# Redesigning a minibinder for ribosome-binding factor A

The target was ribosome-binding factor A from Chlamydiota.

Target sequence: MQRKRIKRLNSLLKEVLADVVMKEVKDPRLAPLVTVTNVNISNDLHHAKVYVSIIGNDKEKRETLEALESGAGFIAISASKKVTMRYFPALIFKLDTTVEEQMKVDSLIEKIHREDEKRQTDNHS

Starting binder: PDEDEEILRRFFSPEEARAIVRPMRREARREGVPLSPEFVEENEPLLRFWMRENGRLLARRFAQ

This is the structural model for those sequences.
Amino acid sequence: MQRKRIKRLNSLLKEVLADVVMKEVKDPRLAPLVTVTNVNISNDLHHAKVYVSIIGNDKEKRETLEALESGAGFIAISASKKVTMRYFPALIFKLDTTVEEQMKVDSLIEKIHREDEKRQTDNHS
Amino acid sequence: PDEDEEILRRFFSPEEARAIVRPMRREARREGVPLSPEFVEENEPLLRFWMRENGRLLARRFAQ
């Protein structure tokens, strides 16, 4: 039952933190298109790793992560008002590159297939 | 006309383009660099991912 409770907490925190980051963080370094992709609360419930995917260049990603880290206390306080927890976990923001890298690979594979189809068509006759 | 929205319309429907631009307008960083066509083309799959993951939240908070 503890694993089911942890899964529910992670899912709840993901939704609440996405809302707070989207609506309530006013730091100008924060990129406008940020996704909370996963939340992983520690077993003792003292910390939560918050994984974010950021649409932007390397500078924008770095600045966004800095804004989230700088605002972690504010984000935690804002999020704590939206949930019922005795102690809200300390937030640790991590950049999630896996979604972006998988989608870049998928896009490259699709481009290669289109180029192969074009070459096959041109050479077939 | 909104330069970011016009660029996005080359790759997305008008409704999708507005969904991407709306959070960009609301953010304190509205003055950020406009999207280039090259950036949008390179990141189209990631932008579609962003819309899927945040679309319910956007519909609940902004459209209704």

Every structure and outcome here was predicted by computer, and none was measured.

1. The binder swap E53->Q ranked lower than the starting design. It removed a negative charge from the third helix, but neither version could be placed reliably on the target, so contacts could not explain the drop.

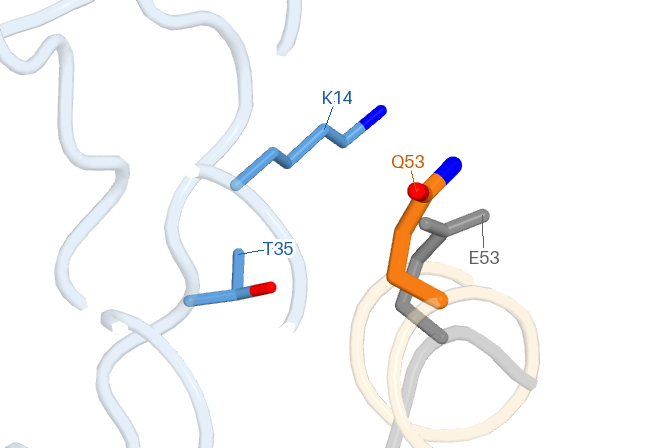
E53->Q near target K14 and T35, with the old side chain in gray, the new one in orange and target residues in blue. In every panel, a dashed line is a polar contact in that particular model; the discussion ignores those that don't recur across predictions.

2. M51->L was predicted to bind better, and this candidate became the incumbent, the design on which further swaps were made. The new leucine, also in the third helix, had no consistent contact with the target. Its effect may have been indirect, perhaps through steadier packing within the binder.

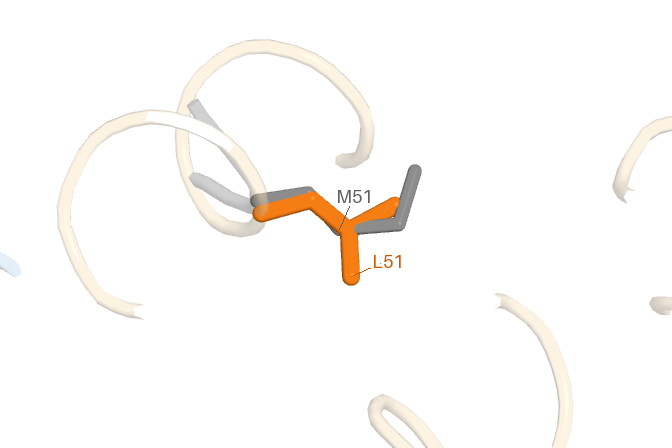
M51->L, with no target residue near enough to be drawn.

3. W50->Y left the ranking about where it was and was not kept. The binder's tryptophan rested against target L33 and V34 and hydrogen-bonded to the V34 backbone. Tyrosine lost that bond but preserved the packing, suggesting that an aromatic ring over these nonpolar residues mattered more than the bond.

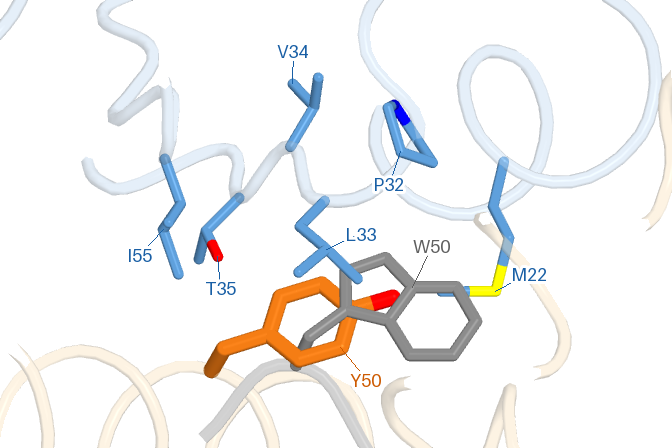
W50->Y with target M22, P32, L33, V34, T35 and I55.

4. L46->G + W50->F was expected to be a far weaker binder. In the incumbent, L46 lay against target I55 and E100, while W50 covered target L33 and V34; the candidate had no dependable binding position. Glycine removes the side chain and tends to loosen helices, making it a plausible cause, though the two swaps were not separated.

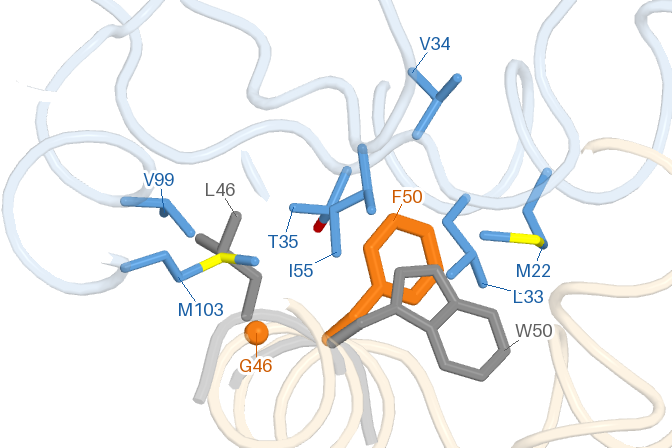
L46->G + W50->F with target residues including L33, V34, I55 and V99.

5. L47->I was computed to be unfavorable. The binder's leucine had leaned on target I55, and with isoleucine the docking became uncertain. The two are equally large and similarly greasy, so shape probably mattered: isoleucine branches closer to the backbone and sits less comfortably in a helix.

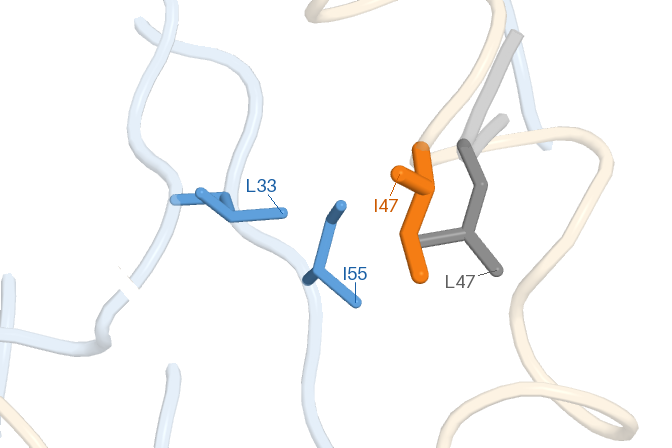
L47->I beside target L33 and I55.

6. I20->R + L47->R ranked far lower. Binder I20, in the second helix, had touched target L33, and binder L47 had touched target I55. With arginine at both, no convincing complex emerged. Long, charged side chains were likely a poor match for this hydrophobic patch.

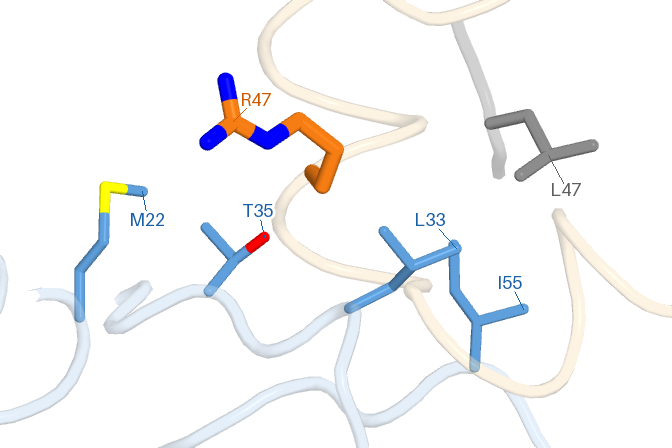
L47->R, overlaid on the earlier design's pose, with target M22, L33, T35 and I55.

7. With R61->Y, predicted binding was essentially unchanged, and the incumbent stayed. Both side chains, near the end of the binder's third helix, lay against target K23. Removing a positive charge beside a lysine might seem helpful, but this contact appeared indifferent to the exchange.

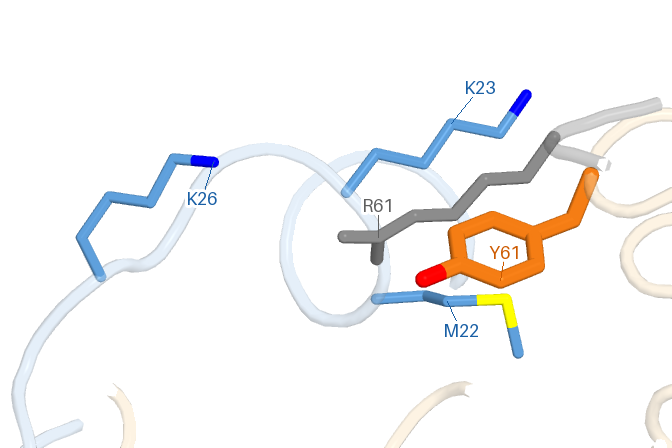
R61->Y near target M22, K23 and K26.

8. L46->Y + R61->Y was predicted to bind worse. The binder lost its well-defined placement, in which L46 had met target I55 and E100. Since R61->Y alone had been neutral, suspicion fell on position 46, where a bulky ring with a polar tip may not have fitted the space leucine occupied.

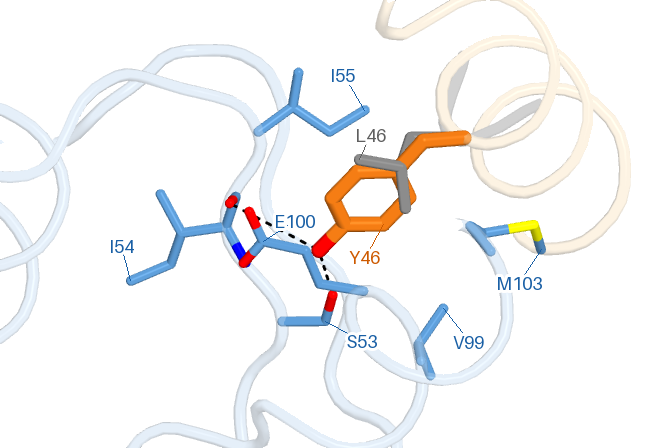
L46->Y with target S53, I54, I55, V99, E100 and M103.

9. L46->D + E53->H was computed to be highly unfavorable, and its position on the target was unresolved. In the incumbent, E53 formed a salt bridge with target K14 and rested on target T35. Histidine would give up that charge pairing, while aspartate at binder position 46 would put an acid beside the target's nonpolar I55 and acidic E100. Either could have hurt.

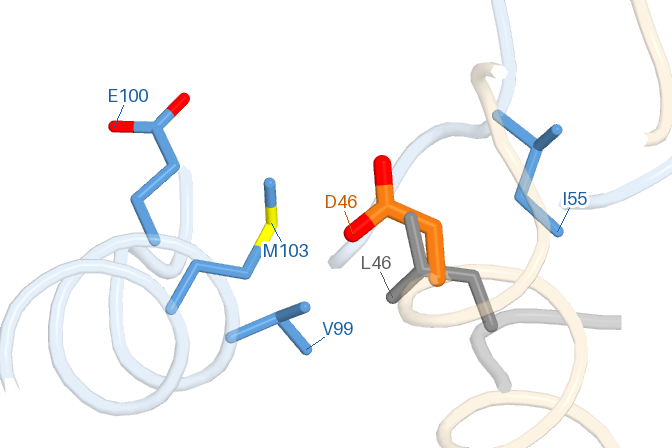
L46->D with target I55, V99, E100 and M103.

10. E31->Q + W50->Y ranked far higher, and both swaps joined M51->L in the incumbent. Binder E31 had made no lasting contact, whereas glutamine grazed target G56, N57 and E60. Binder Y50 still covered target L33 and V34, without the backbone hydrogen bond. Elsewhere, binder M24 moved from target P32 to L33, binder R26 reached target P32, binder E27 approached the like-charged target E60, and binder F39 left target I55. Because W50->Y alone had been neutral, the gain seemed to need E31->Q, alone or with the tyrosine. Removing a negative charge near target E60 may have let the second helix settle more favorably.

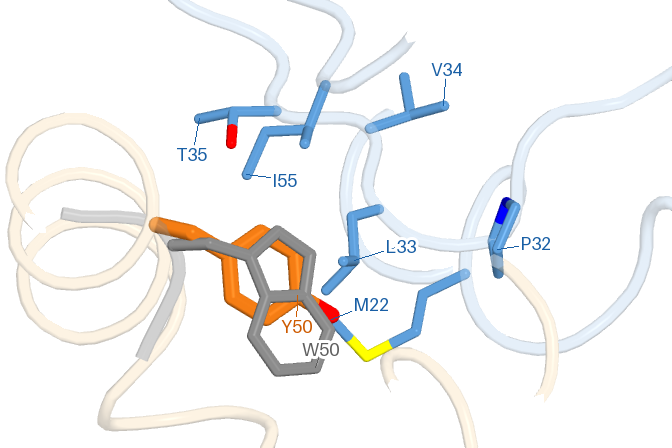
W50->Y among target M22, P32, L33, V34, T35 and I55.

11. F49->L + R61->Y was expected to be a stronger binder, and both swaps were carried forward. Binder F49 had pressed against target T35, T37, V99 and M103; the smaller leucine only brushed target T35, T37, S53 and V99. Binder position 61 stayed marginal, skimming target K23. Binder E27 gained packing with target I55, but a hydrogen bond from binder N54 to target T35 disappeared, as did a salt bridge from binder R56 to target E15. These mostly lighter contacts did not readily explain the gain. The earlier neutral result for R61->Y pointed toward F49->L, though it came from a different incumbent.

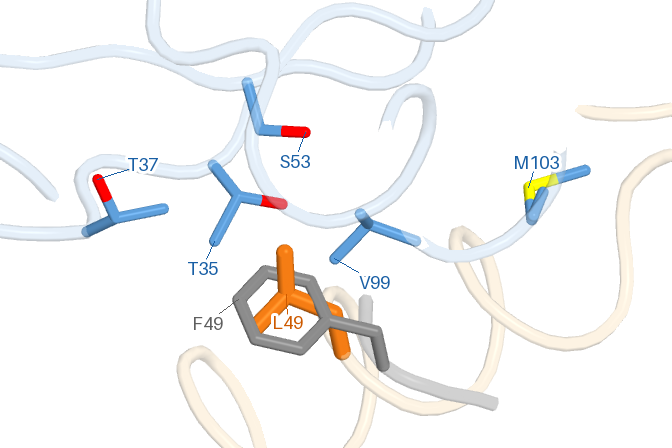
F49->L with target T35, T37, S53, V99 and M103.

12. R30->Y + L47->M was predicted to bind much worse. Binder R30 had hydrogen-bonded to the backbone of target P28, lain against target P32 and formed a salt bridge with target E60. Tyrosine held none of these. Methionine at binder position 47 kept target I55 but lost target L33. The binder also shifted, with its R26 leaving target P32 and its E27 leaving target I55. Losing the arginine's polar anchor was a likely cause, although methionine may have contributed.

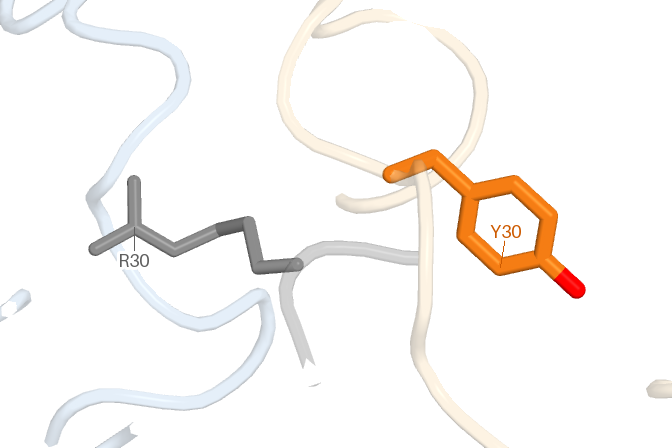
R30->Y, with the old binder overlaid on the new pose and no target residue near enough to be drawn.

13. N43->F + Y61->F ranked far below the incumbent. Binder N43 had only grazed target I55, and binder Y61 target K23, yet the candidate could no longer be docked with confidence. Such faint contacts explained little. A large ring at position 43 might have crowded the interface, but that swap was not tested alone.

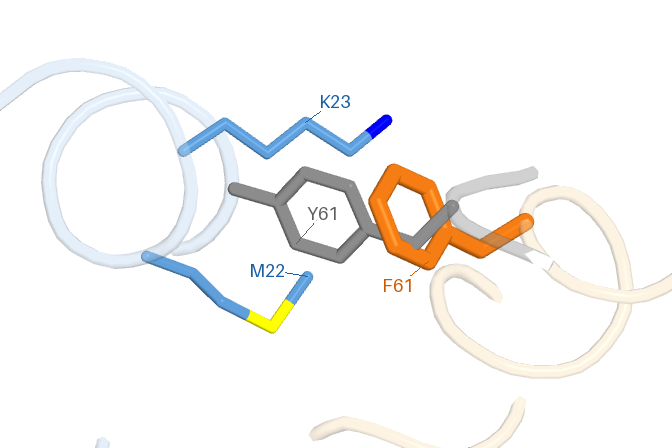
Y61->F near target M22 and K23.

14. E42->M + L47->Y was computed to be strongly unfavorable. The swapped positions kept their partners: binder residue 42 just reached target M103, and binder residue 47 sat on target L33 and I55. The losses came in the second helix, where binder P23 and E27 parted from target P32, and binder M24 from target L33. The larger tyrosine may have nudged that helix away, though a role for methionine could not be excluded.

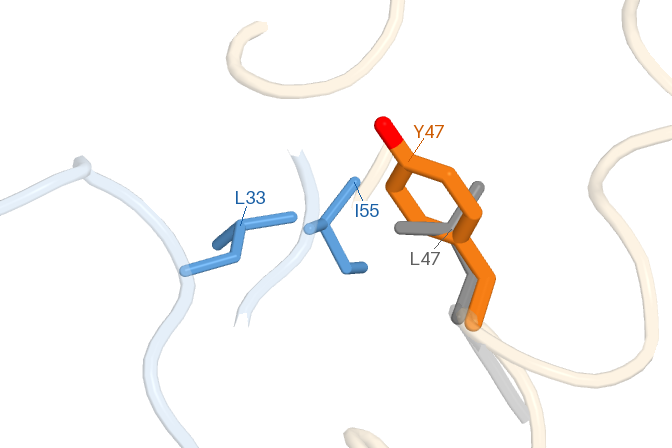
L47->Y beside target L33 and I55.

15. E27->L + F39->L ranked level with the incumbent and was set aside. Leucine at binder position 27 removed a like charge near target E60 and retained target I55, but let go of target P32. Binder Q31 gained a hydrogen bond to target E60, while binder residue 39 had no persistent contact in either form. The gains and losses may have cancelled.

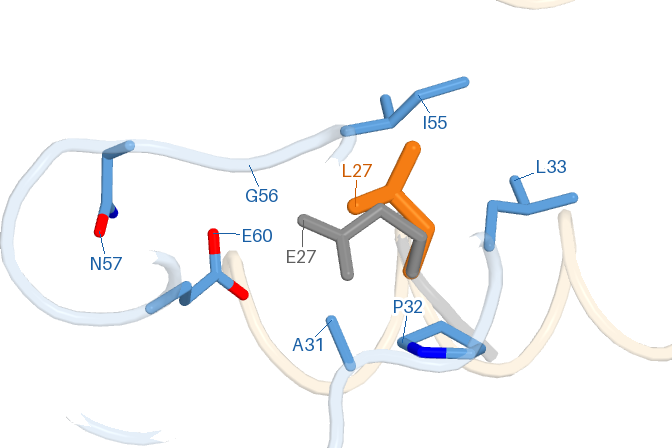
E27->L with target residues including P32, L33, I55 and E60.

16. P23->F + E42->L was expected to be a much weaker binder. Phenylalanine kept the proline's contacts with target P32 and L33 and added target M22, while binder residue 42 still only skimmed target M103. Other packing appeared, including binder M24 on target P32 and binder F39 on target I55, as binder R26 and E27 lost those respective partners. The same exchange had accompanied the drop in candidate 12, suggesting that the seating of the second helix mattered more than added hydrophobic contact.

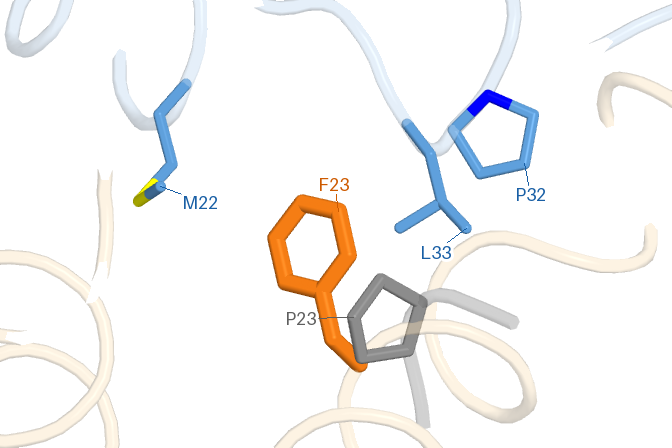
P23->F, with the old binder overlaid on the new pose, beside target M22, P32 and L33.

17. L57->F + Y61->K was predicted to bind about as well as the incumbent and was not adopted. Phenylalanine met the same target residues as leucine: A18, D19 and M22. Lysine gave up the faint contact with target K23, and binder R56 regained its salt bridge with target E15. Both positions appeared tolerant, at least in this combination.

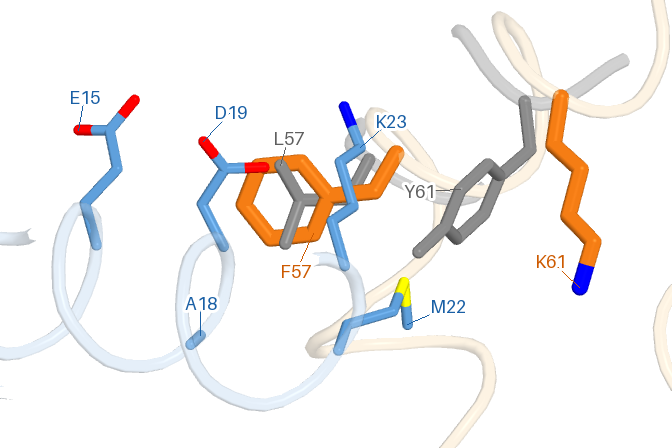
L57->F + Y61->K with target E15, A18, D19, M22 and K23.

The best design overall was candidate 11, carrying E31->Q + F49->L + W50->Y + M51->L + R61->Y. It ranked far higher than the start, and its interface was predicted with confidence.

Final binder: PDEDEEILRRFFSPEEARAIVRPMRREARRQGVPLSPEFVEENEPLLRLYLRENGRLLARYFAQ

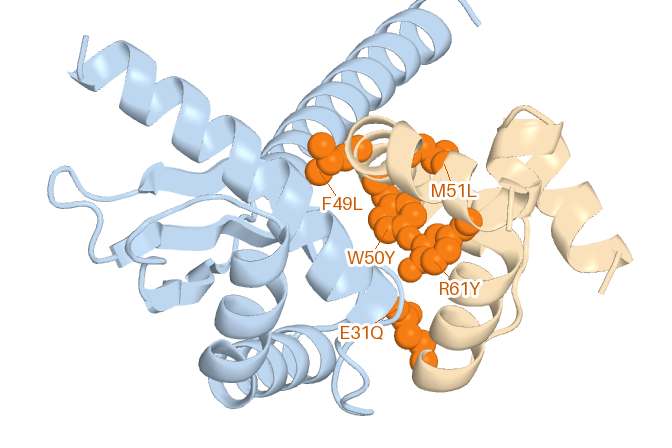
The final complex, with the target in pale blue, the binder in pale orange and side chains that differ from the start as orange spheres.

The predictions favored a binder that covered the target's hydrophobic P32, L33, V34 and I55 with two helices. On the binder's third helix, that meant leucine at 46 against target I55, V99 and E100, leucine at 47 against target L33 and I55, and tyrosine or tryptophan at 50 over target L33 and V34. Binder N54, L57 and L58 extended the interface around target M22, while binder P45 met target M103. On the second helix, binder P23, M24, R26 and E27 gathered around target P32 and L33.

Around this core, the models favored complementary charges, with binder R30 facing target E60 and binder E53 facing target K14. They also preferred leucine at binder position 51 and, alongside their partner swaps, neutral glutamine at 31 and the smaller leucine at 49. Binder position 61 seemed to matter little.

The predictions argued against replacing binder L46 or L47, since every candidate that did so ranked lower, even with isoleucine at 47. Candidates that removed binder R30 or E53, put phenylalanine at 23 or 43, or made 42 hydrophobic also fell, though mostly in paired swaps that left the cause uncertain. Close fit and well-placed charges appeared to count for more than extra hydrophobic bulk.